User: The target is the haemophore haem-binding domain-containing protein from Mycobacteroides abscessus.

Target sequence: MQATNSALGIYFDKYPEANAVITDAYLQPESVGASNIRAYFAAHPQQDRELKDIMAPLDDKKRECRTV

Starting antibody Fv, numbered sequentially along each chain: VH: DVQLVESGGGLVQPGGSLRLSCTVSGISVNSYSTTWVRQAPGKGLEYIGYISTGGSTSYADSVKGRFTISKDTSKNTVYLQMNSLRAEDTAVYYCARGSIVARDSGLWGQGTLVTVSS VL: DIQMTQSPSTLSASVGDRVTITCQSSQNILFGIFLSWYQQKPGKAPKLLIYWASRLQSGVPSRFSGSGSGTEFTLTISSLQPDDFATYYCAGAASFSPVTFGQGTKLEIK

Structure prediction before any mutation:
Amino acid sequence: MQATNSALGIYFDKYPEANAVITDAYLQPESVGASNIRAYFAAHPQQDRELKDIMAPLDDKKRECRTV
Amino acid sequence: DVQLVESGGGLVQPGGSLRLSCTVSGISVNSYSTTWVRQAPGKGLEYIGYISTGGSTSYADSVKGRFTISKDTSKNTVYLQMNSLRAEDTAVYYCARGSIVARDSGLWGQGTLVTVSS
Amino acid sequence: DIQMTQSPSTLSASVGDRVTITCQSSQNILFGIFLSWYQQKPGKAPKLLIYWASRLQSGVPSRFSGSGSGTEFTLTISSLQPDDFATYYCAGAASFSPVTFGQGTKLEIK
């Protein structure tokens, strides 16, 4: 949780345009916002990969809790 | 450096219209989003809406359909058009750089008072 | 729209006290961190203190700190000073919804 929060801050410091686009998109209705996020990351695949890597520990944690 | 100044506030009757301006200096209105926030006398802060760098807008439910945010790049100004005004719209209206919840959300104007009264 | 609930609504404390203000969101905050804290004094525009839940804004004294993630967030003043007498607001965003402010916490100095 804290490590992910710190990594997100570093990511958004590194990519201020991604911060602006993601924030703007999430303030729109989902249909518009989701499309805008997808378009941005289609044009910036490394930024997409880096964000997914930061968020992956939360996904692994959730899967771990569900696996019995 | 970078400065935002609100203007256009005043007294208006219920049902009336008013346009507020947020004039930006030191930075282009196209480099950051702009948010409108209001505060009724003695009350808390209320998000009104915003306009993105690309011109997309978002509004709080309380003002949807009555308020419109736009910008004029040649004047480096963001507008809040307020229609069908009601007594509960009485507030100080602030413009702020950014989306309130992001890194660049620390710069606010001084506010302009709108009074809606018979 | 999300609900942002601050507690307490009013807080009285003495200079030197450690003060804690809590903000609770009805939905998960975007990325768990898209929450800001603002200070407002009468007749003035709000002043940004904390962004991304825990990042201190430039020029803000280090006695201010923020913590939390997801739905529960805390603003802490480690040693209250006379200049800290003000009203404090959290503001947060969830996915695909407008920004929402908490109702505010008025900090009164005894």

Advisor: Every structure and binding outcome here comes from computation rather than measurement.

User: What does heavy-chain R103→N do in the first trial?

Advisor: It is computed to be unfavorable. This CDR-H3 arginine forms a salt bridge with target D13, whereas asparagine hydrogen-bonds to target N19. Light-chain F31 also loses contact with target Y26. A neutral hydrogen bond probably cannot replace the charge pair.

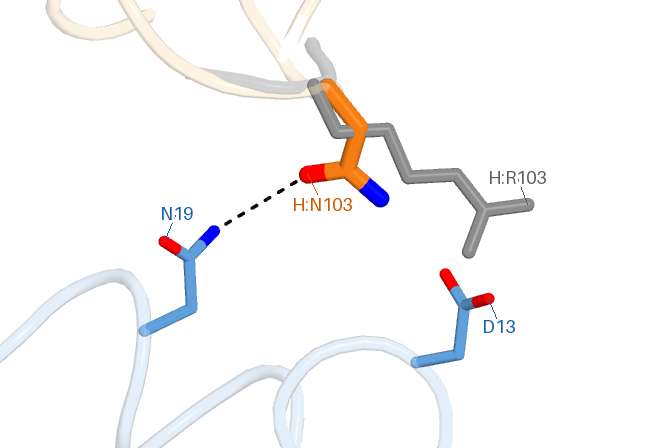
Heavy-chain R103→N near target D13 and N19, with the old side chain gray, the new one orange and target residues blue. Here and below, any dashes link polar atoms that lie close in one sampled model; a bond that most other predictions lack is treated as absent in the text.

User: What about heavy-chain Y50→F, S52→R and A102→I with light-chain V99→M?

Advisor: The set is a large predicted loss. In the parent, heavy-chain Y50 hydrogen-bonds to target Q28 and the D24 backbone, S52 rests against D24, and A102 skims N19 and T23. Light-chain V99 meets target L27. The variant has no reliably modelled complex, so the responsible edit is unknown.

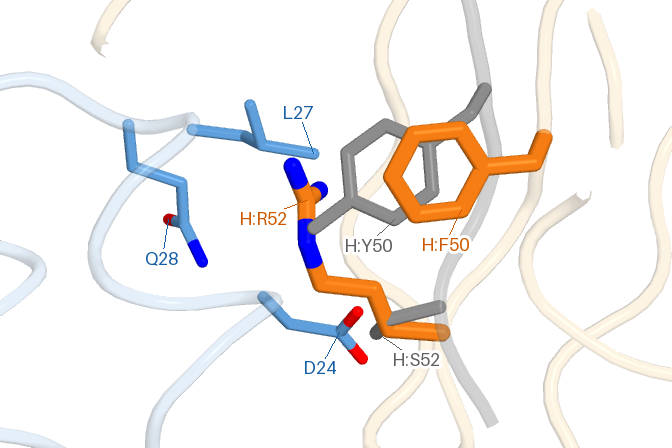
Heavy-chain Y50→F and S52→R with target D24, L27 and Q28.

User: And heavy-chain V101→A?

Advisor: It is inferior by the score. Neither side chain keeps a steady hold on the target, so contacts do not explain this. The larger residue may help support CDR-H3.

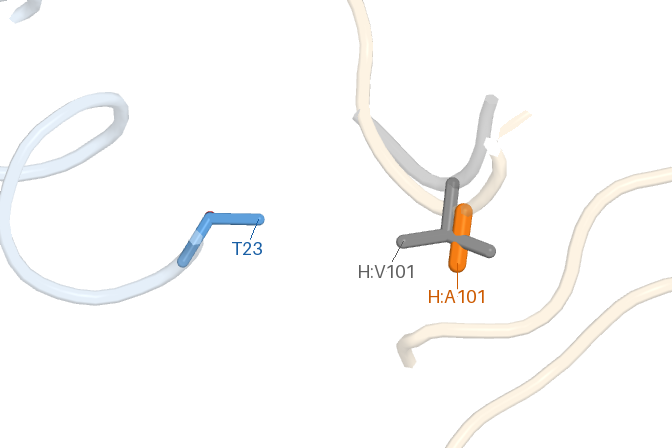
Heavy-chain V101→A with target T23.

User: How does light-chain F34→N fare?

Advisor: It is computed to be strongly unfavorable. The CDR-L1 phenylalanine lies against target F12 and T23, and with asparagine no dependable binding arrangement emerges. A small polar amide is probably a poor substitute for a ring on this hydrophobic patch.

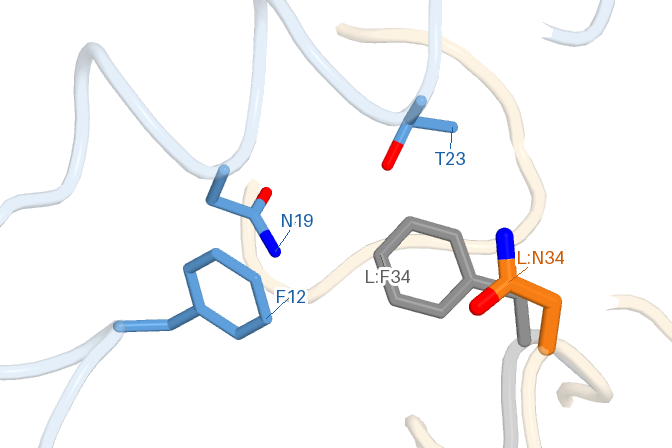
Light-chain F34→N with target F12, N19 and T23.

User: What happens with heavy-chain S52→G and S56→Y plus light-chain F96→M and P98→V?

Advisor: A large predicted loss follows. Light-chain F96 in CDR-L3 originally covers target A25, Y26, E30, G33 and A34, while P98 grazes L27. Heavy-chain S52 meets target D24, and S56 brushes Q28. Losing the broad ring contact may matter, but there are four edits and the variant's placement is too uncertain to read.

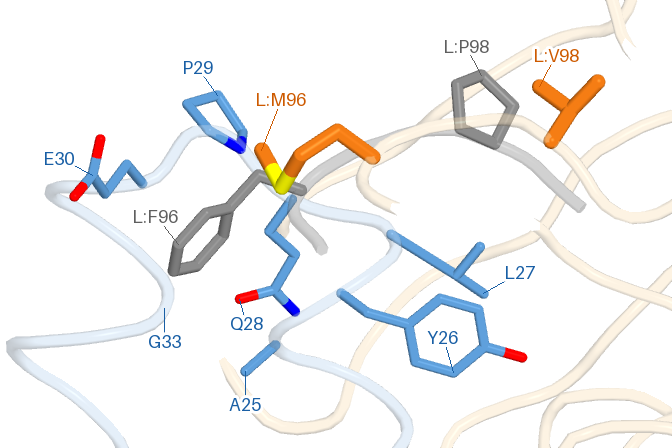
Light-chain F96→M and P98→V with target A25 through E30 and G33.

User: And heavy-chain V101→I with light-chain A93→M, S95→T and S97→K?

Advisor: This combination is superior by the score and becomes the parent. In light-chain CDR-L3, A93 hardly reaches target L27, but methionine spreads across T23, Y26 and L27. T95 keeps the contact with target Y26, while K97 gives up a backbone hydrogen bond to it. Heavy-chain position 101 still has no steady contact.

Heavy-chain Y50 loses its hydrogen bonds to target Q28 and the D24 backbone, and light-chain F31 leaves target Y26. The methionine's added nonpolar coverage could outweigh these losses, though no edit is tested alone.

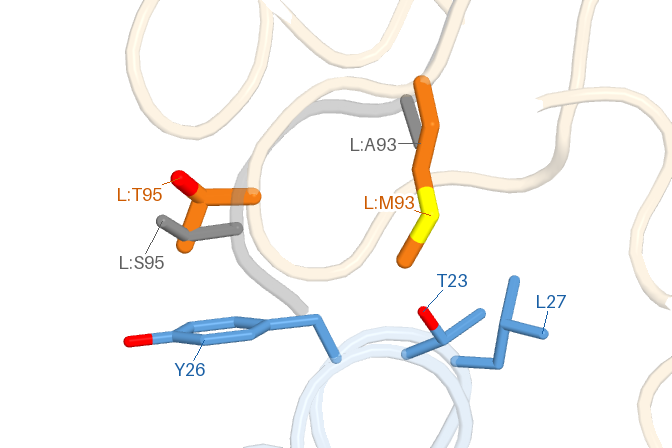
Light-chain A93→M and S95→T with target T23, Y26 and L27.

User: What does heavy-chain S58→Y do to this parent?

Advisor: The edit is a predicted loss. The CDR-H2 serine both touches target L27 and hydrogen-bonds to its backbone, while tyrosine only touches it. Heavy-chain S52 also loses target D24, and T57 loses a backbone hydrogen bond to target Q28. The bulky ring seems to disturb a close polar fit.

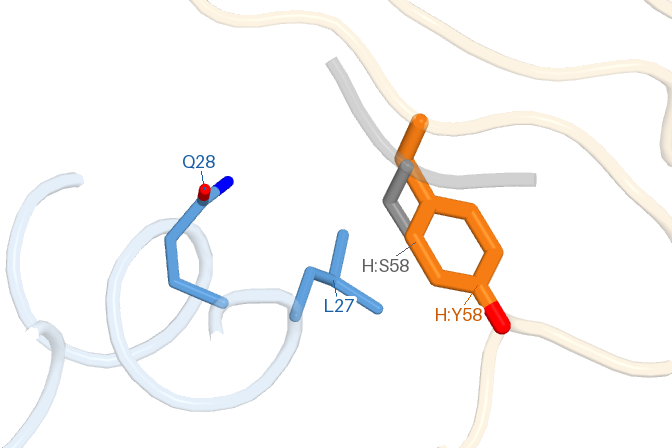
Heavy-chain S58→Y with target L27 and Q28.

User: How about heavy-chain S58→N and R103→H with light-chain W52→G and V99→K?

Advisor: They are far inferior by the score. Heavy-chain N58 lacks the bond to the target L27 backbone, and H103 reduces the D13 salt bridge to a hydrogen bond. Light-chain G52 abandons the tryptophan's contacts with target G9, F12 and D13, K99 loses a faint touch on L27, and F31 slips off L8 and F12. New contacts with target I10, D13 and T23 apparently fail to compensate, but the blame cannot be divided.

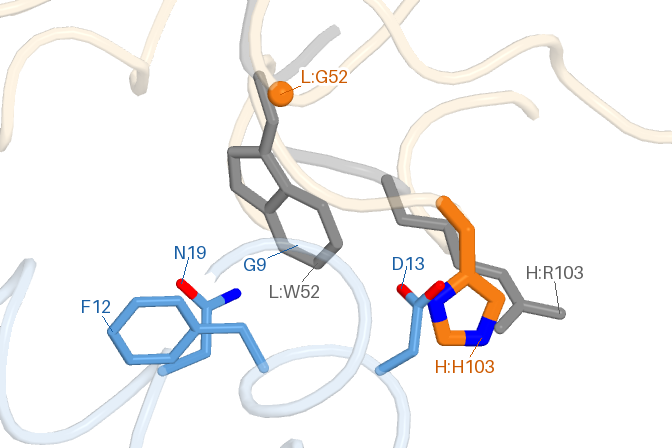
Light-chain W52→G and heavy-chain R103→H with target G9, F12, D13 and N19.

User: And heavy-chain Y50→E?

Advisor: That brings a large predicted loss. In this parent, the tyrosine lies against target D24 and L27 and hydrogen-bonds to D24. Glutamate retains only the L27 contact. Removing the ring and placing a negative charge near an aspartate probably both hurt.

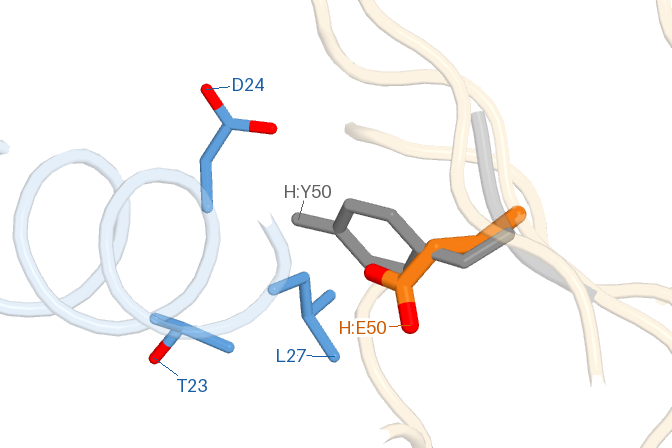
Heavy-chain Y50→E with target T23, D24 and L27.

User: What comes of light-chain F96→V?

Advisor: It is computed to be highly unfavorable. Phenylalanine sits against target Y26 and E30, with a backbone-to-backbone hydrogen bond to Y26. Valine makes no lasting contact, and light-chain R55 loses its bond to the target G9 backbone. Hydrophobicity alone seems insufficient here, and the ring's size and shape may hold the loop in place.

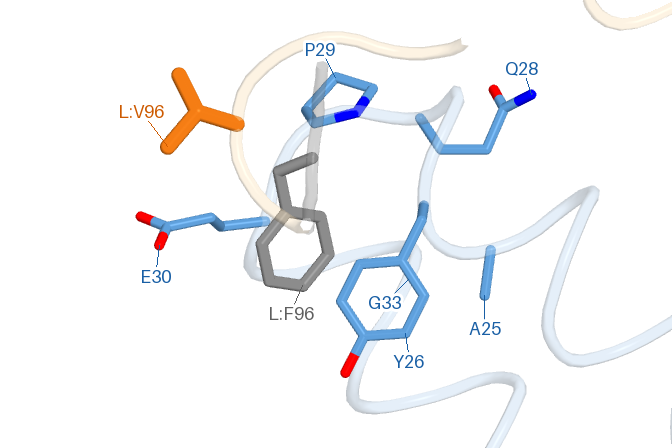
Light-chain F96→V with target A25, Y26, Q28, P29, E30 and G33.

User: And light-chain F31→L?

Advisor: It is about level by the score, so the parent stays. Leucine keeps the phenylalanine's contacts with target F12, I22 and M55 but misses L8. Meanwhile, heavy-chain I101 reaches target T23, and light-chain F34 gains N19 and T23. This hydrophobic patch appears to accept a large aliphatic side chain as well as a ring.

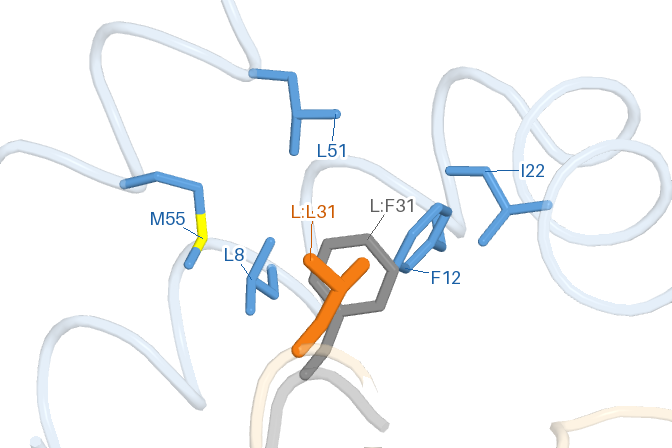
Light-chain F31→L with target L8, F12, I22, L51 and M55.

User: What about heavy-chain S58→T with light-chain L30→M, R55→K and F96→H?

Advisor: Together they are much inferior by the score. Heavy-chain T58 loses the bond to the target L27 backbone. Light-chain R55 in CDR-L2 has a salt bridge to target D13 and a bond to the G9 backbone, but lysine keeps neither despite its charge. Light-chain M30 adds target I22, and H96 retains its position's contacts while adding hydrogen bonds to the Y26 and Q28 backbones.

Elsewhere, heavy-chain Y50 and T57 and light-chain M93 each lose a contact. The missing polar anchors are plausible causes, though none is isolated.

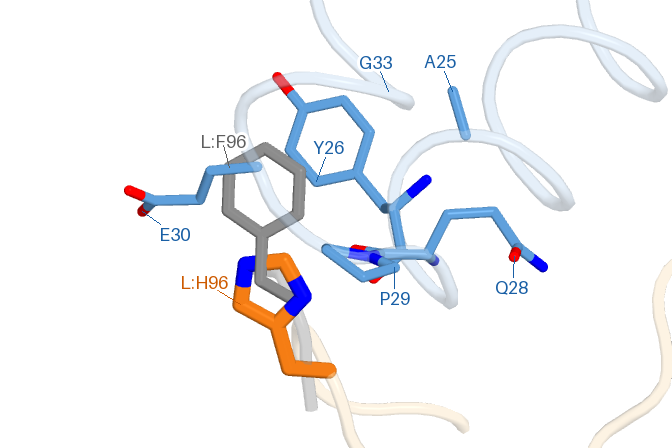
Light-chain F96→H with target A25, Y26, Q28, P29, E30 and G33.

User: And light-chain F31→L, I33→V, R55→Y and V99→S?

Advisor: The group is computed to be very unfavorable, and yields no trustworthy complex. In the parent, light-chain I33 covers target N5 and L8, R55 holds G9 and D13, and V99 skims L27. Since F31→L is neutral alone, the lost charge, the smaller side chains at 33 and 99, or the combination is more likely responsible.

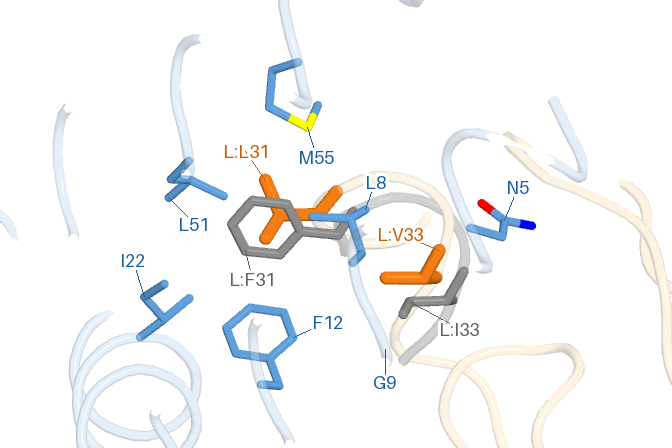
Light-chain F31→L and I33→V with target N5, L8, G9, F12, I22, L51 and M55.

User: How does light-chain L30→I do?

Advisor: It gives a predicted gain and is carried into the parent. Both CDR-L1 side chains rest on target Y26, and light-chain R55 loses its bond to the target G9 backbone, so the contacts leave the gain unexplained. Isoleucine's branching may suit the loop's shape better.

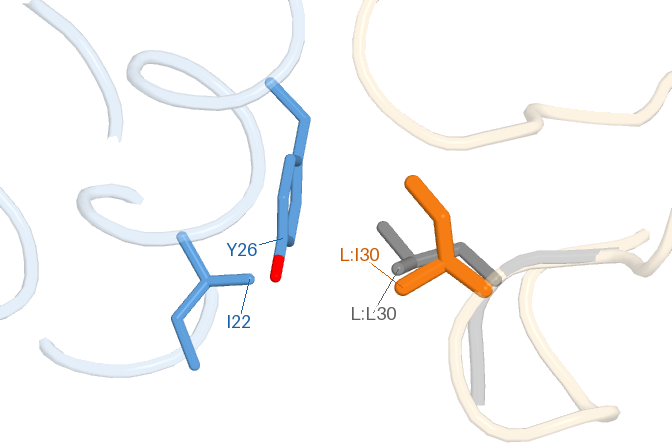
Light-chain L30→I with target I22 and Y26.

User: And light-chain V99→I?

Advisor: This edit is computed to be favorable and is kept. Valine only brushes target L27, whereas isoleucine settles against it, probably because the extra carbon closes a small gap. Light-chain R55 regains its bond to the target G9 backbone, and the backbone of light-chain framework residue G68 bonds to target N5.

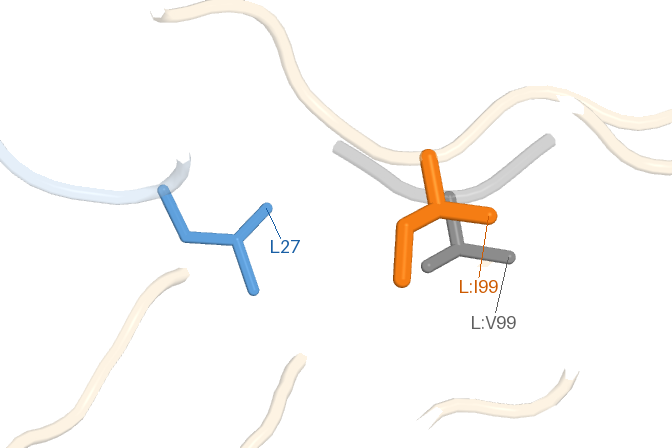
Light-chain V99→I with target L27.

User: Which design is best overall?

Advisor: The one carrying heavy-chain V101→I and light-chain L30→I, A93→M, S95→T, S97→K and V99→I. It is far superior to the start by the score, and its interface is confidently predicted.

Final sequence: VH: DVQLVESGGGLVQPGGSLRLSCTVSGISVNSYSTTWVRQAPGKGLEYIGYISTGGSTSYADSVKGRFTISKDTSKNTVYLQMNSLRAEDTAVYYCARGSIIARDSGLWGQGTLVTVSS VL: DIQMTQSPSTLSASVGDRVTITCQSSQNIIFGIFLSWYQQKPGKAPKLLIYWASRLQSGVPSRFSGSGSGTEFTLTISSLQPDDFATYYCAGMATFKPITFGQGTKLEIK

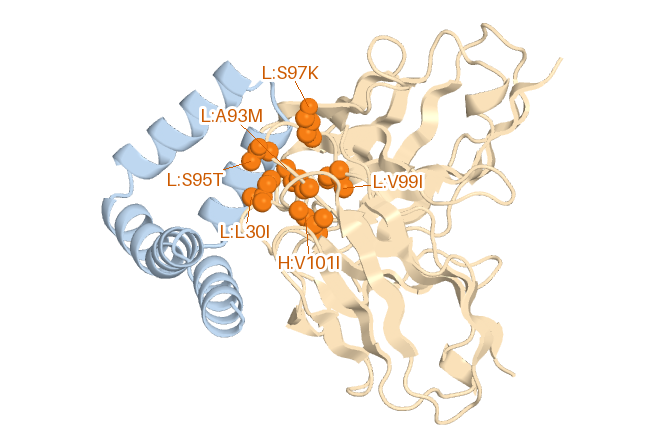
The whole final complex, with the target pale blue, the binder pale orange and side chains that differ from the start as orange spheres.

User: What does this target want from a binder?

Advisor: The predictions favor hydrophobic coverage of two helical patches. Around target L8, F12, I22 and M55, that means phenylalanine or leucine at light-chain 31 and a ring at 34, alongside I33 and W52. Around target Y26 and L27, it means phenylalanine at light-chain 96 and isoleucine at 30 and 99. Light-chain M93 also covers this patch, though its own contribution is untested.

Polar contacts flank these patches. The predictions favor arginine at heavy-chain 103 to pair with target D13, as light-chain R55 also does, although R55 is only changed in groups. They also favor serine at heavy-chain 58 for the target L27 backbone, and tyrosine at heavy-chain 50 against target D24 and L27.

They argue against a negative charge near target D24, bulk at heavy-chain 58, a neutral residue at heavy-chain 103, alanine at heavy-chain 101, and small replacements for light-chain F34 or F96.